A nanobody against a bacterial WYL domain, in questions and answers

The target is a bacterial WYL domain-containing protein, possibly a single domain of it: MDRDIRRAIANKRLIELLYESKRRVAEPHDYGIQKGAAKLLVYQVGGESSSRIPGWKHLDVAKIERLVVLDQAFRGSRGAAHRHHKSWDVLFARVE

The starting binder is a 112-residue nanobody: EVQLVESGGGLVQAGGSLRLSCVASGINLYNTFLAWYRQPPGNERDWVATIFLSFILYADSVKGRFTVSRDNAKNTLYLQMNSLEPEDTATYYCWDYRGDIWGQGTLVTVSS

Predicted structure:
Amino acid sequence: MDRDIRRAIANKRLIELLYESKRRVAEPHDYGIQKGAAKLLVYQVGGESSSRIPGWKHLDVAKIERLVVLDQAFRGSRGAAHRHHKSWDVLFARVE
Amino acid sequence: EVQLVESGGGLVQAGGSLRLSCVASGINLYNTFLAWYRQPPGNERDWVATIFLSFILYADSVKGRFTVSRDNAKNTLYLQMNSLEPEDTATYYCWDYRGDIWGQGTLVTVSS
């Protein structure tokens, strides 16, 4: 899982993931550690969510049950909009 | 310029069927990440289905009842809706992910 997240960010590919038993399709943006837990900042573009999509979601990596890197590319960083999660203890990857 | 125009909405009785169309211009449907969304009256917009290449994904609430398809010759995306229920009442939109373009929507009303 760690390798696939890093590769999807580096290659600007969409991911499909199973999160809390619900399927989501998203752009992976930031991946790292916040307060001792691995987190993934995504822009969700499809699938189930308890909140409005398309939009930003801050996911617990521990709750990701399955992840697949898709062939669909995305344009890269969305700029200042993703700064909602601006405090990372460790940043493993960030999309450019 | 990408444009999306939905049509085919209307009033239908519960248990009925309806097919929505989304006519696209300025894109190649097969190579484009497209989705259907719906907005029930007074509620937030809900994801319905996604299609690109051979990948198709449905919301759990519509799985087995709704089918997405494409007609590349007509550059048209379809949503076949079967076994309609009152909770399917919404304005239905198609969405071009890459261009961030929404159609104007088509209203579906399902009466009991």
């Amino acid at each position: 899982m760690d390798r696939d997240i890093r590769r999807a960010i580096a290659n600007k590919r969409l991911i499909e993931l199973l999160y809390e038993s619900k399927r989501r399709v998203a752009e992976p943006h930031d991946y790292g550690i916040q307060k001792g837990a691995a987190k993934l900042l995504v822009y969700q573009v499809g699938g189930e969510s308890s909140s409005r999509i398309p939009g930003w979601k801050h996911l617990d990596v521990a709750k990701i049950e399955r992840l697949v890197v898709l062939d669909q590319a995305f344009r890269g960083s969305r700029g200042a909009a993703h700064r909602h999660h601006k405090s990372w203890d460790v940043l493993f990857a960030r999309v450019e | 310029e990408v444009q999306l125009v939905e049509s085919g909405g209307g009033l239908v009785q519960a248990g009925g069927s309806l097919r929505l169309s989304c006519v696209a211009s300025g894109i190649n449907l097969y190579n484009t990440f497209l989705a259907w969304y719906r907005q029930p009256p007074g509620n937030e917009r809900d994801w319905v289905a996604t299609i690109f290449l051979s990948f198709i994904l449905y919301a759990d609430s519509v799985k087995g009842r709704f089918t997405v398809s494409r007609d590349n010759a007509k550059n048209t995306l379809y949503l076949q809706m079967n076994s309609l229920e009152p909770e399917d009442t919404a304005t239905y939109y198609c969405w071009d992910y890459r261009g961030d373009i929404w159609g104007q929507g088509t209203l579906v009303t399902v009466s009991s």

The site includes a stretch of target strands carrying Glu16, Arg23, Val25, Glu27 and Val45, with loops contributing Leu14, Glu48, Arg52 to Pro54, and Leu70 to Arg75. It mixes hydrophobic side chains with charged ones, and the nanobody meets it with both its CDR loops and its framework.

All structures and binding effects here are computed, and nothing has been measured. Residues are numbered sequentially along each chain, not by an antibody scheme. Each trial mutates the incumbent, the best binder so far, and is compared with it.

Q: Trial 1 combines F33L and Y97H. The binder's Phe33, in CDR1, packs against target Leu14, Val25, Val45 and Gln72. Tyr97, in CDR3, lies against target Leu14, Glu27 and Val45 and hydrogen-bonds to Glu27. What happens when both shrink?

A: The pair is predicted to impair binding, and no reliable pose emerges. Both residues cover the same hydrophobic patch, which may now be underfilled.

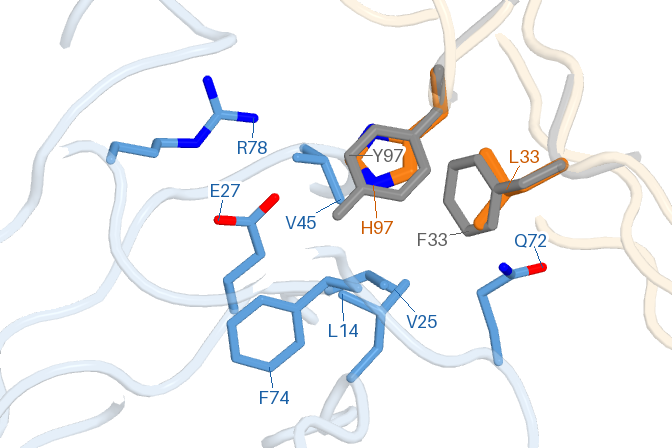
Y97H and F33L laid onto the incumbent's pose near target Leu14, Glu27 and Val45, with old side chains gray, new ones orange and target residues blue. The close-ups each come from a single predicted structure, whose polar contacts are dashed; the description keeps to bonds found in a majority of the models.

Q: Trial 2 makes F33V alone. Can a short, branched side chain replace the ring that touches target Leu14, Val25, Val45 and Gln72?

A: The mutation is expected to hurt. The model cannot place this variant with confidence; plausibly, valine reaches too little of the patch.

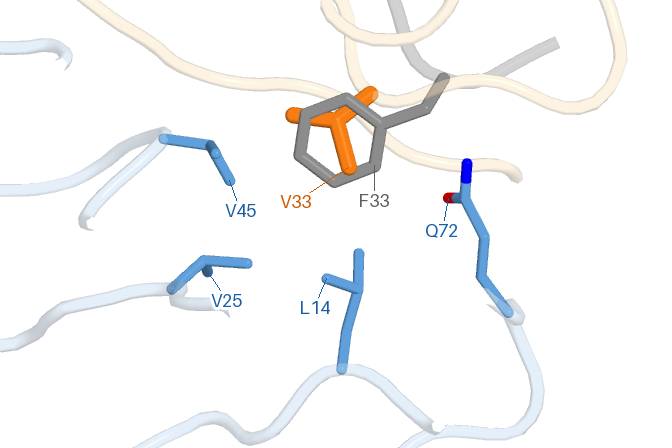
F33V beside target Leu14, Val25, Val45 and Gln72.

Q: Trial 3 joins F33L, T50H and Y97F. Phe33 and Tyr97 share target Leu14 and Val45, while Thr50, in CDR2, only grazes target Gly46. How do the three fare?

A: Together they are predicted to impair binding, leaving the pose uncertain. Phenylalanine cannot hydrogen-bond to target Glu27, but either other mutation could also contribute.

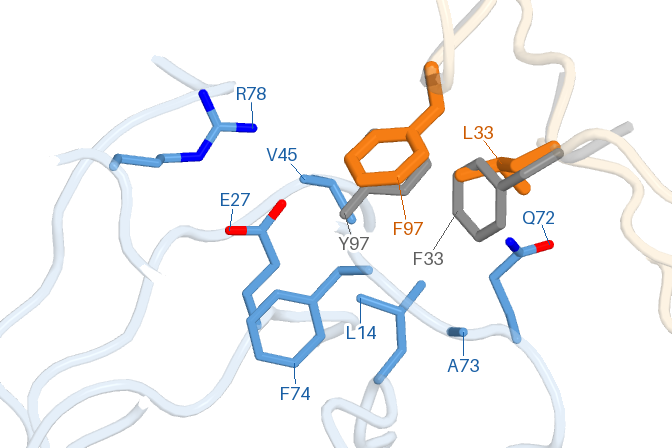
Y97F and F33L overlaid on the incumbent's pose, near target Leu14, Glu27, Val45 and Gln72.

Q: Trial 4 adds a ring with L57Y and removes one with W95L. Leu57, in CDR2, rests on target Arg23, and Trp95, in CDR3, on target Val45 and Pro54. What does the trade do?

A: It is expected to hurt, and no dependable complex results. Tryptophan's broad face suits packing against proline, so its loss is a reasonable suspect, though the two mutations cannot be separated.

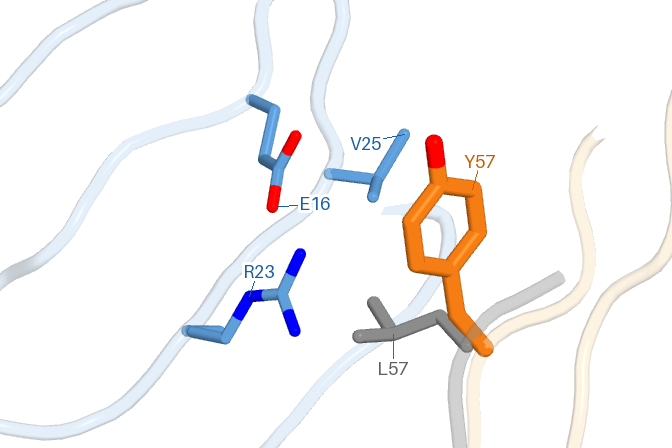
L57Y overlaid on the incumbent's pose, near target Glu16, Arg23 and Val25.

Q: Trial 5 changes three aromatics with F52M, F55L and Y97W. In CDR2, Phe52 contacts target Gln72, and Phe55 contacts target Glu16 and Val25. Tyr97 bonds to target Glu27. What follows?

A: Predicted binding is impaired, with no trustworthy pose to inspect. Tryptophan is bulkier than tyrosine and holds its hydrogen-bond donor elsewhere, which may fit poorly beside Glu27.

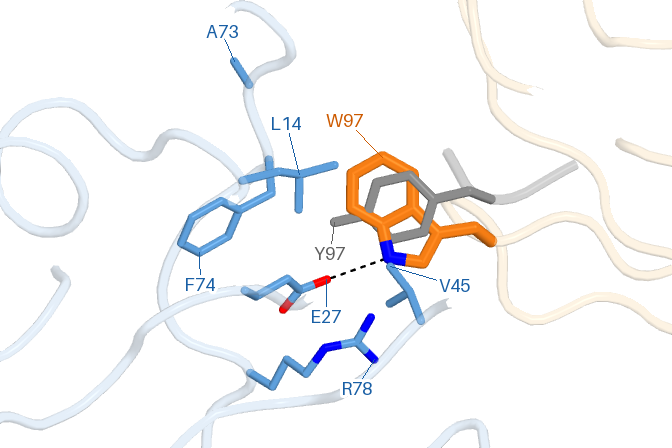
Y97W among target Leu14, Glu27, Val45 and Phe74.

Q: Trial 6 is Y97A. What comes of trimming away the side chain that meets target Leu14, Glu27 and Val45?

A: This is predicted to impair binding, and the nanobody finds no clear placement. Alanine gives up both ring and hydroxyl, so either could be the missing piece.

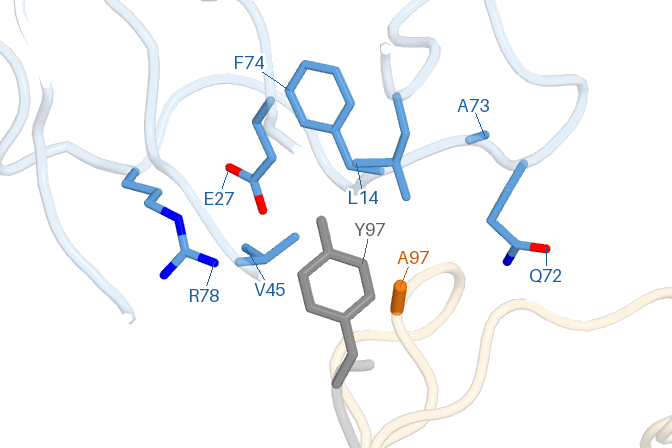
Y97A with target Leu14, Glu27, Val45 and Arg78.

Q: Trial 7, Y97F, keeps the ring that packs on target Leu14 and Val45 and removes only the hydroxyl. Does one oxygen matter?

A: Even this mutation is expected to hurt. The pose is again unresolved, but so small a change points to the hydrogen bond with target Glu27: a hydroxyl can donate to a carboxylate, while a bare ring cannot.

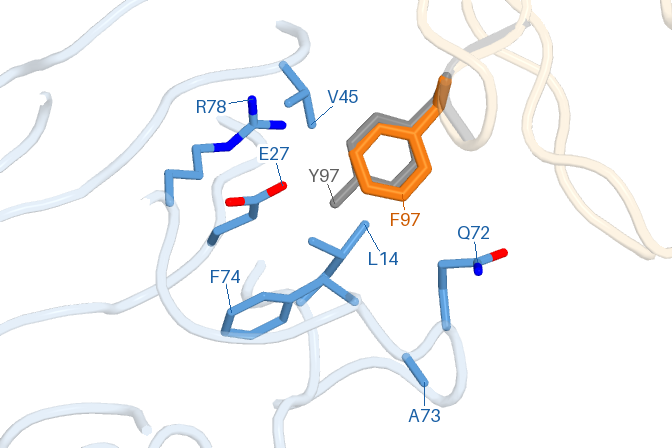
Y97F overlaid on the incumbent's pose, near target Leu14, Glu27 and Val45.

Q: Trial 8 tests F33L by itself. How does leucine compare with the phenylalanine set against target Leu14, Val25, Val45 and Gln72?

A: Leucine is predicted to impair binding and yields no convincing pose. With its neighbours unchanged, position 33 seems to prefer the ring's wider surface.

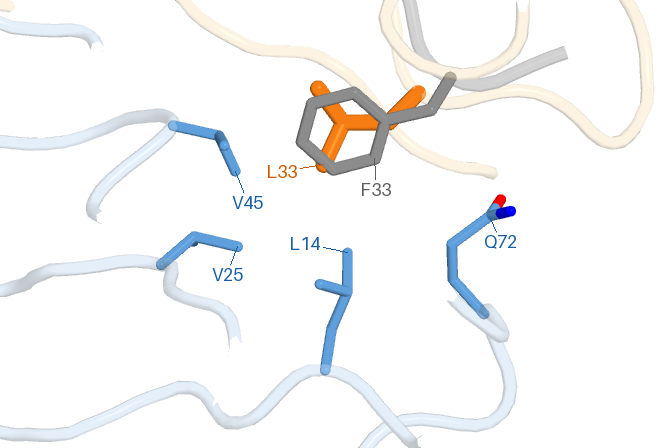
F33L facing target Leu14, Val25, Val45 and Gln72.

Q: Trial 9 brings together L29V, F52H and Y97H. Leu29, in CDR1, has no lasting target contact, Phe52 lies on target Gln72, and Tyr97 bonds to target Glu27. What is the effect?

A: The set is expected to hurt, and the binding mode is left in doubt. Changing Tyr97 could be enough to explain that, so little is learned about the other two positions.

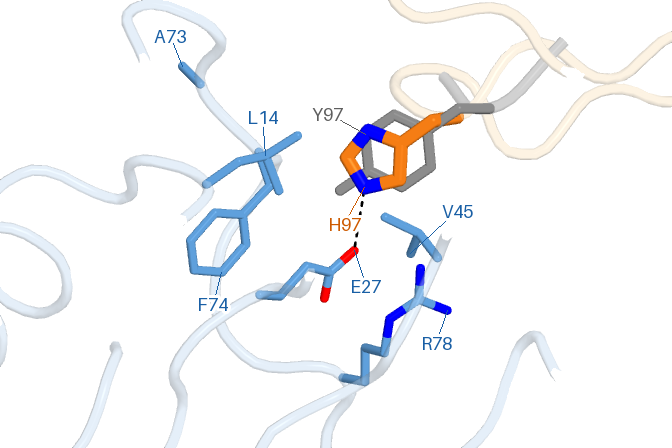
Y97H near target Leu14, Glu27, Val45 and Phe74.

Q: Trial 10 makes F55I, replacing the ring against target Glu16 and Val25. How does isoleucine do?

A: It is predicted to impair binding, with no firm pose. Isoleucine is also hydrophobic, so shape may be the issue: branching next to the backbone could sit awkwardly in this loop.

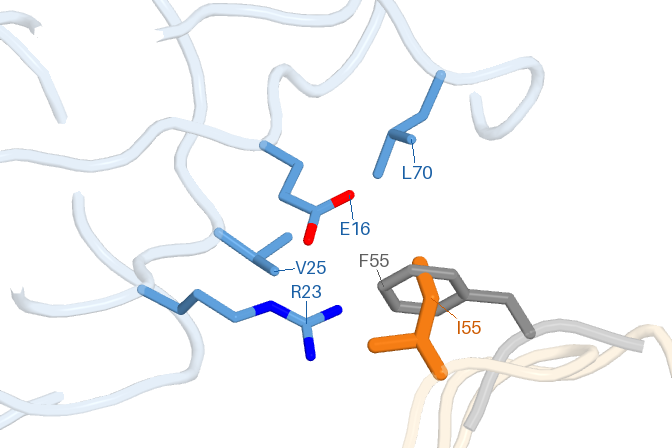
F55I alongside target Glu16, Arg23, Val25 and Leu70.

Q: Trial 11 pairs A59R with W95Y. Ala59, in CDR2, brushes target Glu48, and Trp95 covers target Val45 and Pro54. What do a positive charge and a smaller ring bring?

A: They are expected to hurt. No reliable complex is available to show whether arginine reaches Glu48. Tyrosine may cover less of the hydrophobic surface, or arginine may crowd its surroundings.

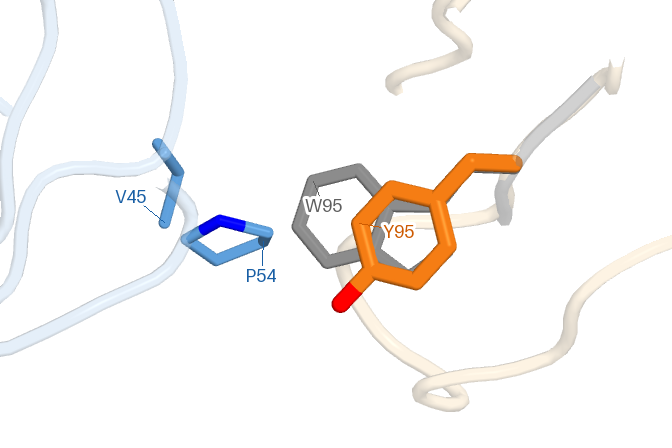
W95Y overlaid on the incumbent's pose, next to target Val45 and Pro54.

Q: Trial 12 consists of F33M and L57I. Phe33 sits on the patch around target Val25 and Val45, and Leu57 on target Arg23. How do these hydrophobic swaps fare?

A: The prediction is impaired binding and an unsettled pose. Flexible methionine may substitute poorly for the ring in this setting, although isoleucine's share is unknown.

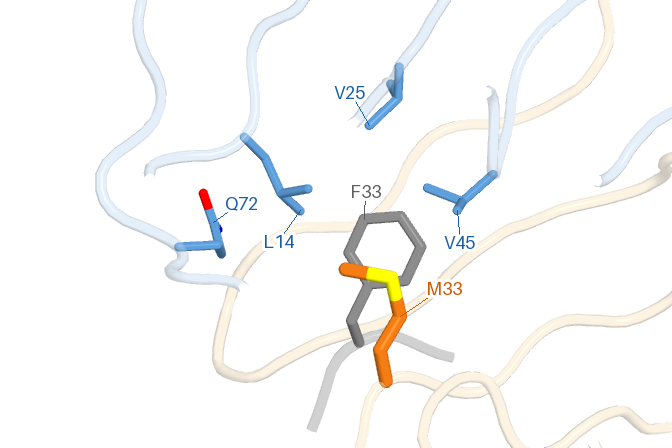
F33M near target Leu14, Val25, Val45 and Gln72.

Q: Trial 13 isolates Y97H. Tyr97 both packs on target Leu14 and Val45 and bonds to target Glu27. Can another polar ring do those jobs?

A: Histidine is expected to hurt, and the model settles on no pose. It can donate a hydrogen bond but is shorter, suggesting that the donor must sit at tyrosine's reach.

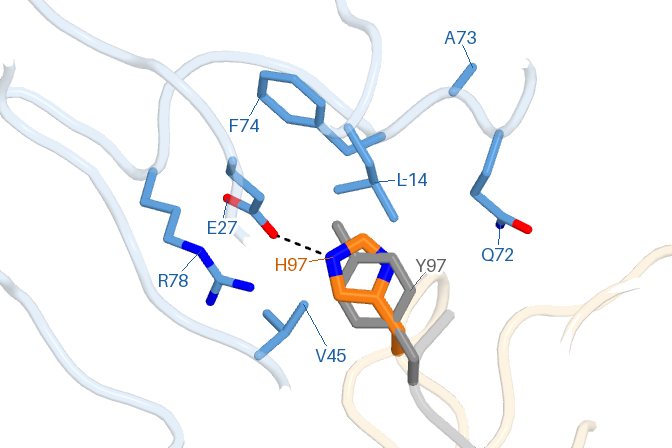
Y97H beside target Leu14, Glu27, Val45 and Gln72.

Q: Trial 14 combines F33L with F52Q. Both phenylalanines touch target Gln72, and Phe33 also meets target Leu14, Val25 and Val45. What happens without either ring?

A: The pair is predicted to improve binding and becomes the incumbent. Binder Gln52 hydrogen-bonds to target Gln72, while Leu33 touches its old partners only lightly. Framework Trp47 gains contact with target Glu48 and loses target Gly46, framework Tyr37 loses its hydrogen bond to the target's Val45 backbone, and Phe55 leaves target Glu16.

Since F33L alone is expected to hurt, F52Q makes the difference in this background, perhaps by letting the nanobody settle differently.

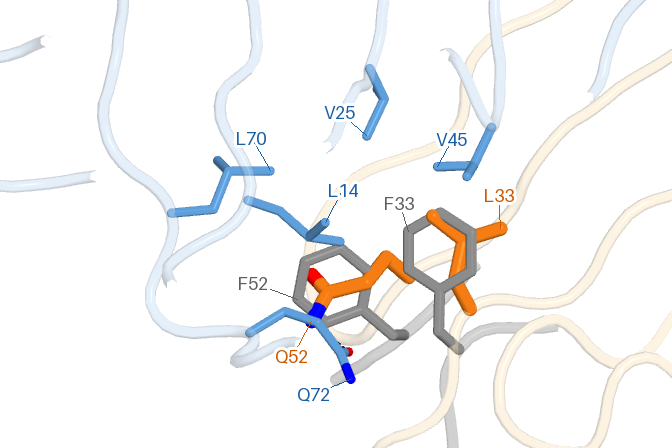
F33L and F52Q with target Leu14, Val25, Val45, Leu70 and Gln72.

Q: Trial 15 applies F55L, L57Y and Y97D. Phe55 now packs on target Val25 and Leu70, Leu57 on target Arg23, and Tyr97 still bonds to target Glu27. What results?

A: The combination is expected to hurt greatly, and no credible pose remains. Aspartate would remove the ring and bring a negative charge near Glu27, a likely cause, though not an isolated one.

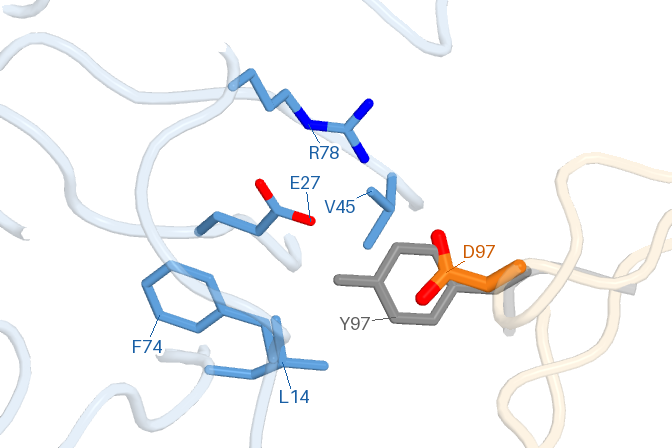
Y97D overlaid on the incumbent's pose, near target Leu14, Glu27, Val45 and Arg78.

Q: Trial 16 makes Q52L. Binder Gln52 hydrogen-bonds to target Gln72. What happens with a side chain that cannot?

A: Leucine is predicted to improve binding and is carried forward. It makes light contact with target Val25, Leu70 and Gln72. The hydrogen bond is evidently dispensable, and a medium-sized nonpolar residue probably suits the neighbouring valine and leucine better.

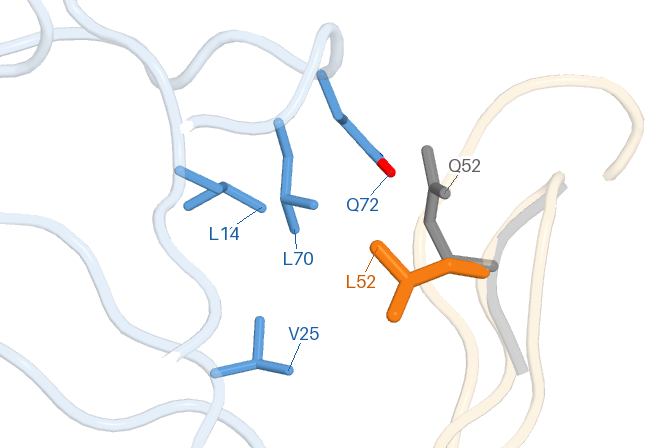
Q52L among target Leu14, Val25, Leu70 and Gln72.

Q: Trial 17 shortens or reshapes three residues with T50V, L57V and Y97G. Thr50 now packs on target Gly46, Leu57 on target Arg23, and Tyr97 on target Leu14, Glu27 and Val45. How does it turn out?

A: A large loss of binding is predicted, with no well-defined complex. Glycine removes all of Tyr97's side-chain contacts and may loosen CDR3; the valines cannot be judged separately.

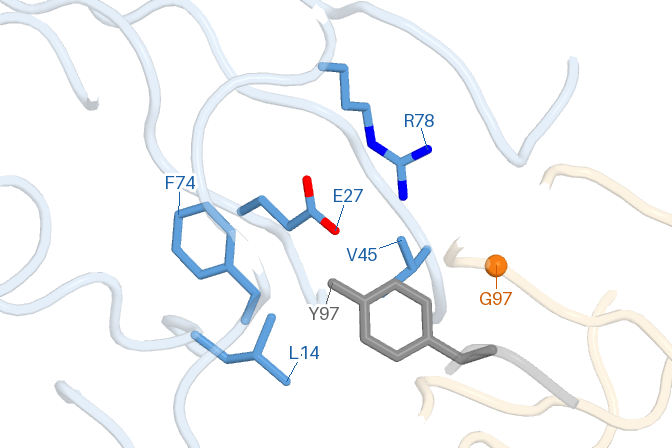
Y97G near target Leu14, Glu27, Val45 and Phe74.

Q: Trial 18 combines L29V, L53K and F55L. Neither Leu29 nor CDR2's Leu53 touches the target consistently, while Phe55 currently packs on target Glu16, Val25 and Leu70. What do these do?

A: They are predicted to improve binding greatly, and all three enter the incumbent. Val29 still makes no steady contact, Lys53 grazes target Asp71, and Leu55 lightly touches target Glu16, Arg23, Val25 and Leu70. Leu52 now packs on target Gln72, and CDR3's Arg98 gains a backbone hydrogen bond to target Arg75.

Lysine may benefit from the nearby acid, and a slimmer residue 55 may help the loops seat. These modest contacts do not fully explain the gain, and no single mutation can be credited. The earlier F55L variants also changed Tyr97, which may have masked any benefit.

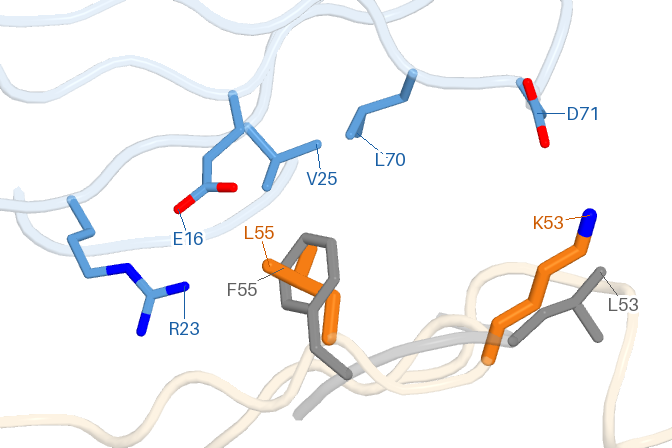
F55L and L53K with target Glu16, Arg23, Val25, Leu70 and Asp71.

Q: Trial 19 introduces L55R, A59N and G99N. Leu55 lightly touches target Glu16, Arg23, Val25 and Leu70, Ala59 brushes target Glu48, and CDR3's Gly99 has no regular contact. What do more polar residues bring?

A: They are expected to hurt substantially. Arg55 forms a salt bridge with target Glu16 and packs on target Leu70, while Asn59 and Asn99 only graze target Glu48 and Arg75, respectively. Framework Glu44 loses its packing on target Arg52. The contacts leave the size of the drop unexplained, but a new salt bridge clearly does not guarantee a better prediction.

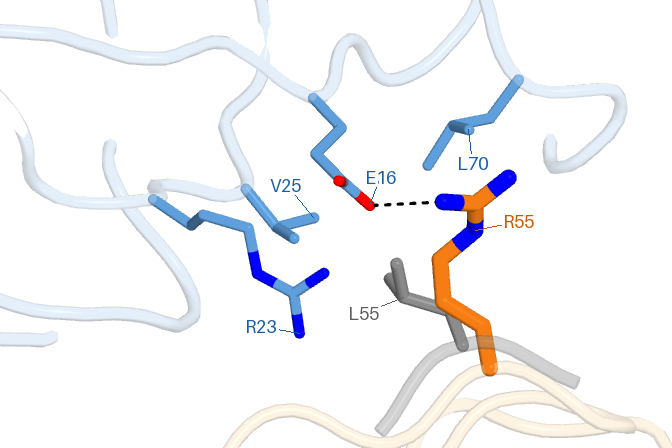
L55R near target Glu16, Arg23, Val25 and Leu70.

The best design is the one from trial 18, carrying L29V, F33L, F52L, L53K and F55L: EVQLVESGGGLVQAGGSLRLSCVASGINVYNTLLAWYRQPPGNERDWVATILKSLILYADSVKGRFTVSRDNAKNTLYLQMNSLEPEDTATYYCWDYRGDIWGQGTLVTVSS

It is predicted to bind far better than the start, with a confidently modelled interface.

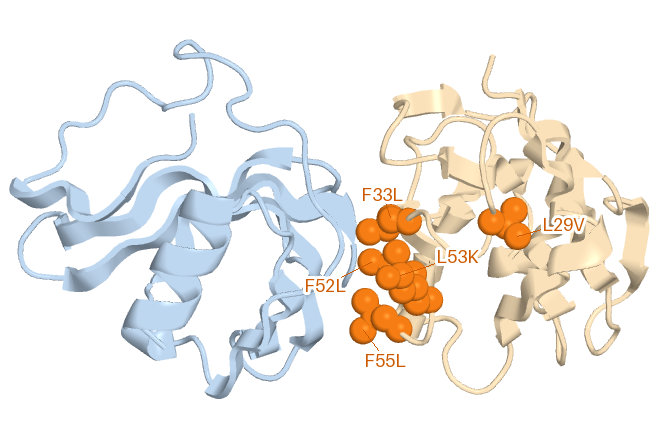
The whole final complex, with the target pale blue, the binder pale orange and side chains that differ from the start as orange spheres.

For this target, the predictions most clearly favor tyrosine at binder position 97, with its ring on target Leu14 and Val45 and its hydroxyl bonded to target Glu27. Every variant replacing it fares worse. They also favor keeping Trp95 on target Val45 and Pro54 and Leu57 on target Arg23, although these were changed only in combinations. Arg98 adds hydrogen bonds involving the backbone at target Ala73 and Arg75.

The framework carries much of the remaining modelled interface, untested by mutation. Tyr37 and Trp47 pack around target Ile53, Glu44 and Asp46 form salt bridges with target Arg52, and Asp60 forms one with target Lys22.

Around target Val25, Leu70 and Gln72, the predictions favor leucine at binder position 52, with leucines at 33 and 55 in combination and Lys53 near target Asp71. They argue against shrinking Phe33 while Phe52 remains, against isoleucine at 55 in the starting background, and against trading the modelled hydrophobic fit for polar contacts simply because a bond can form.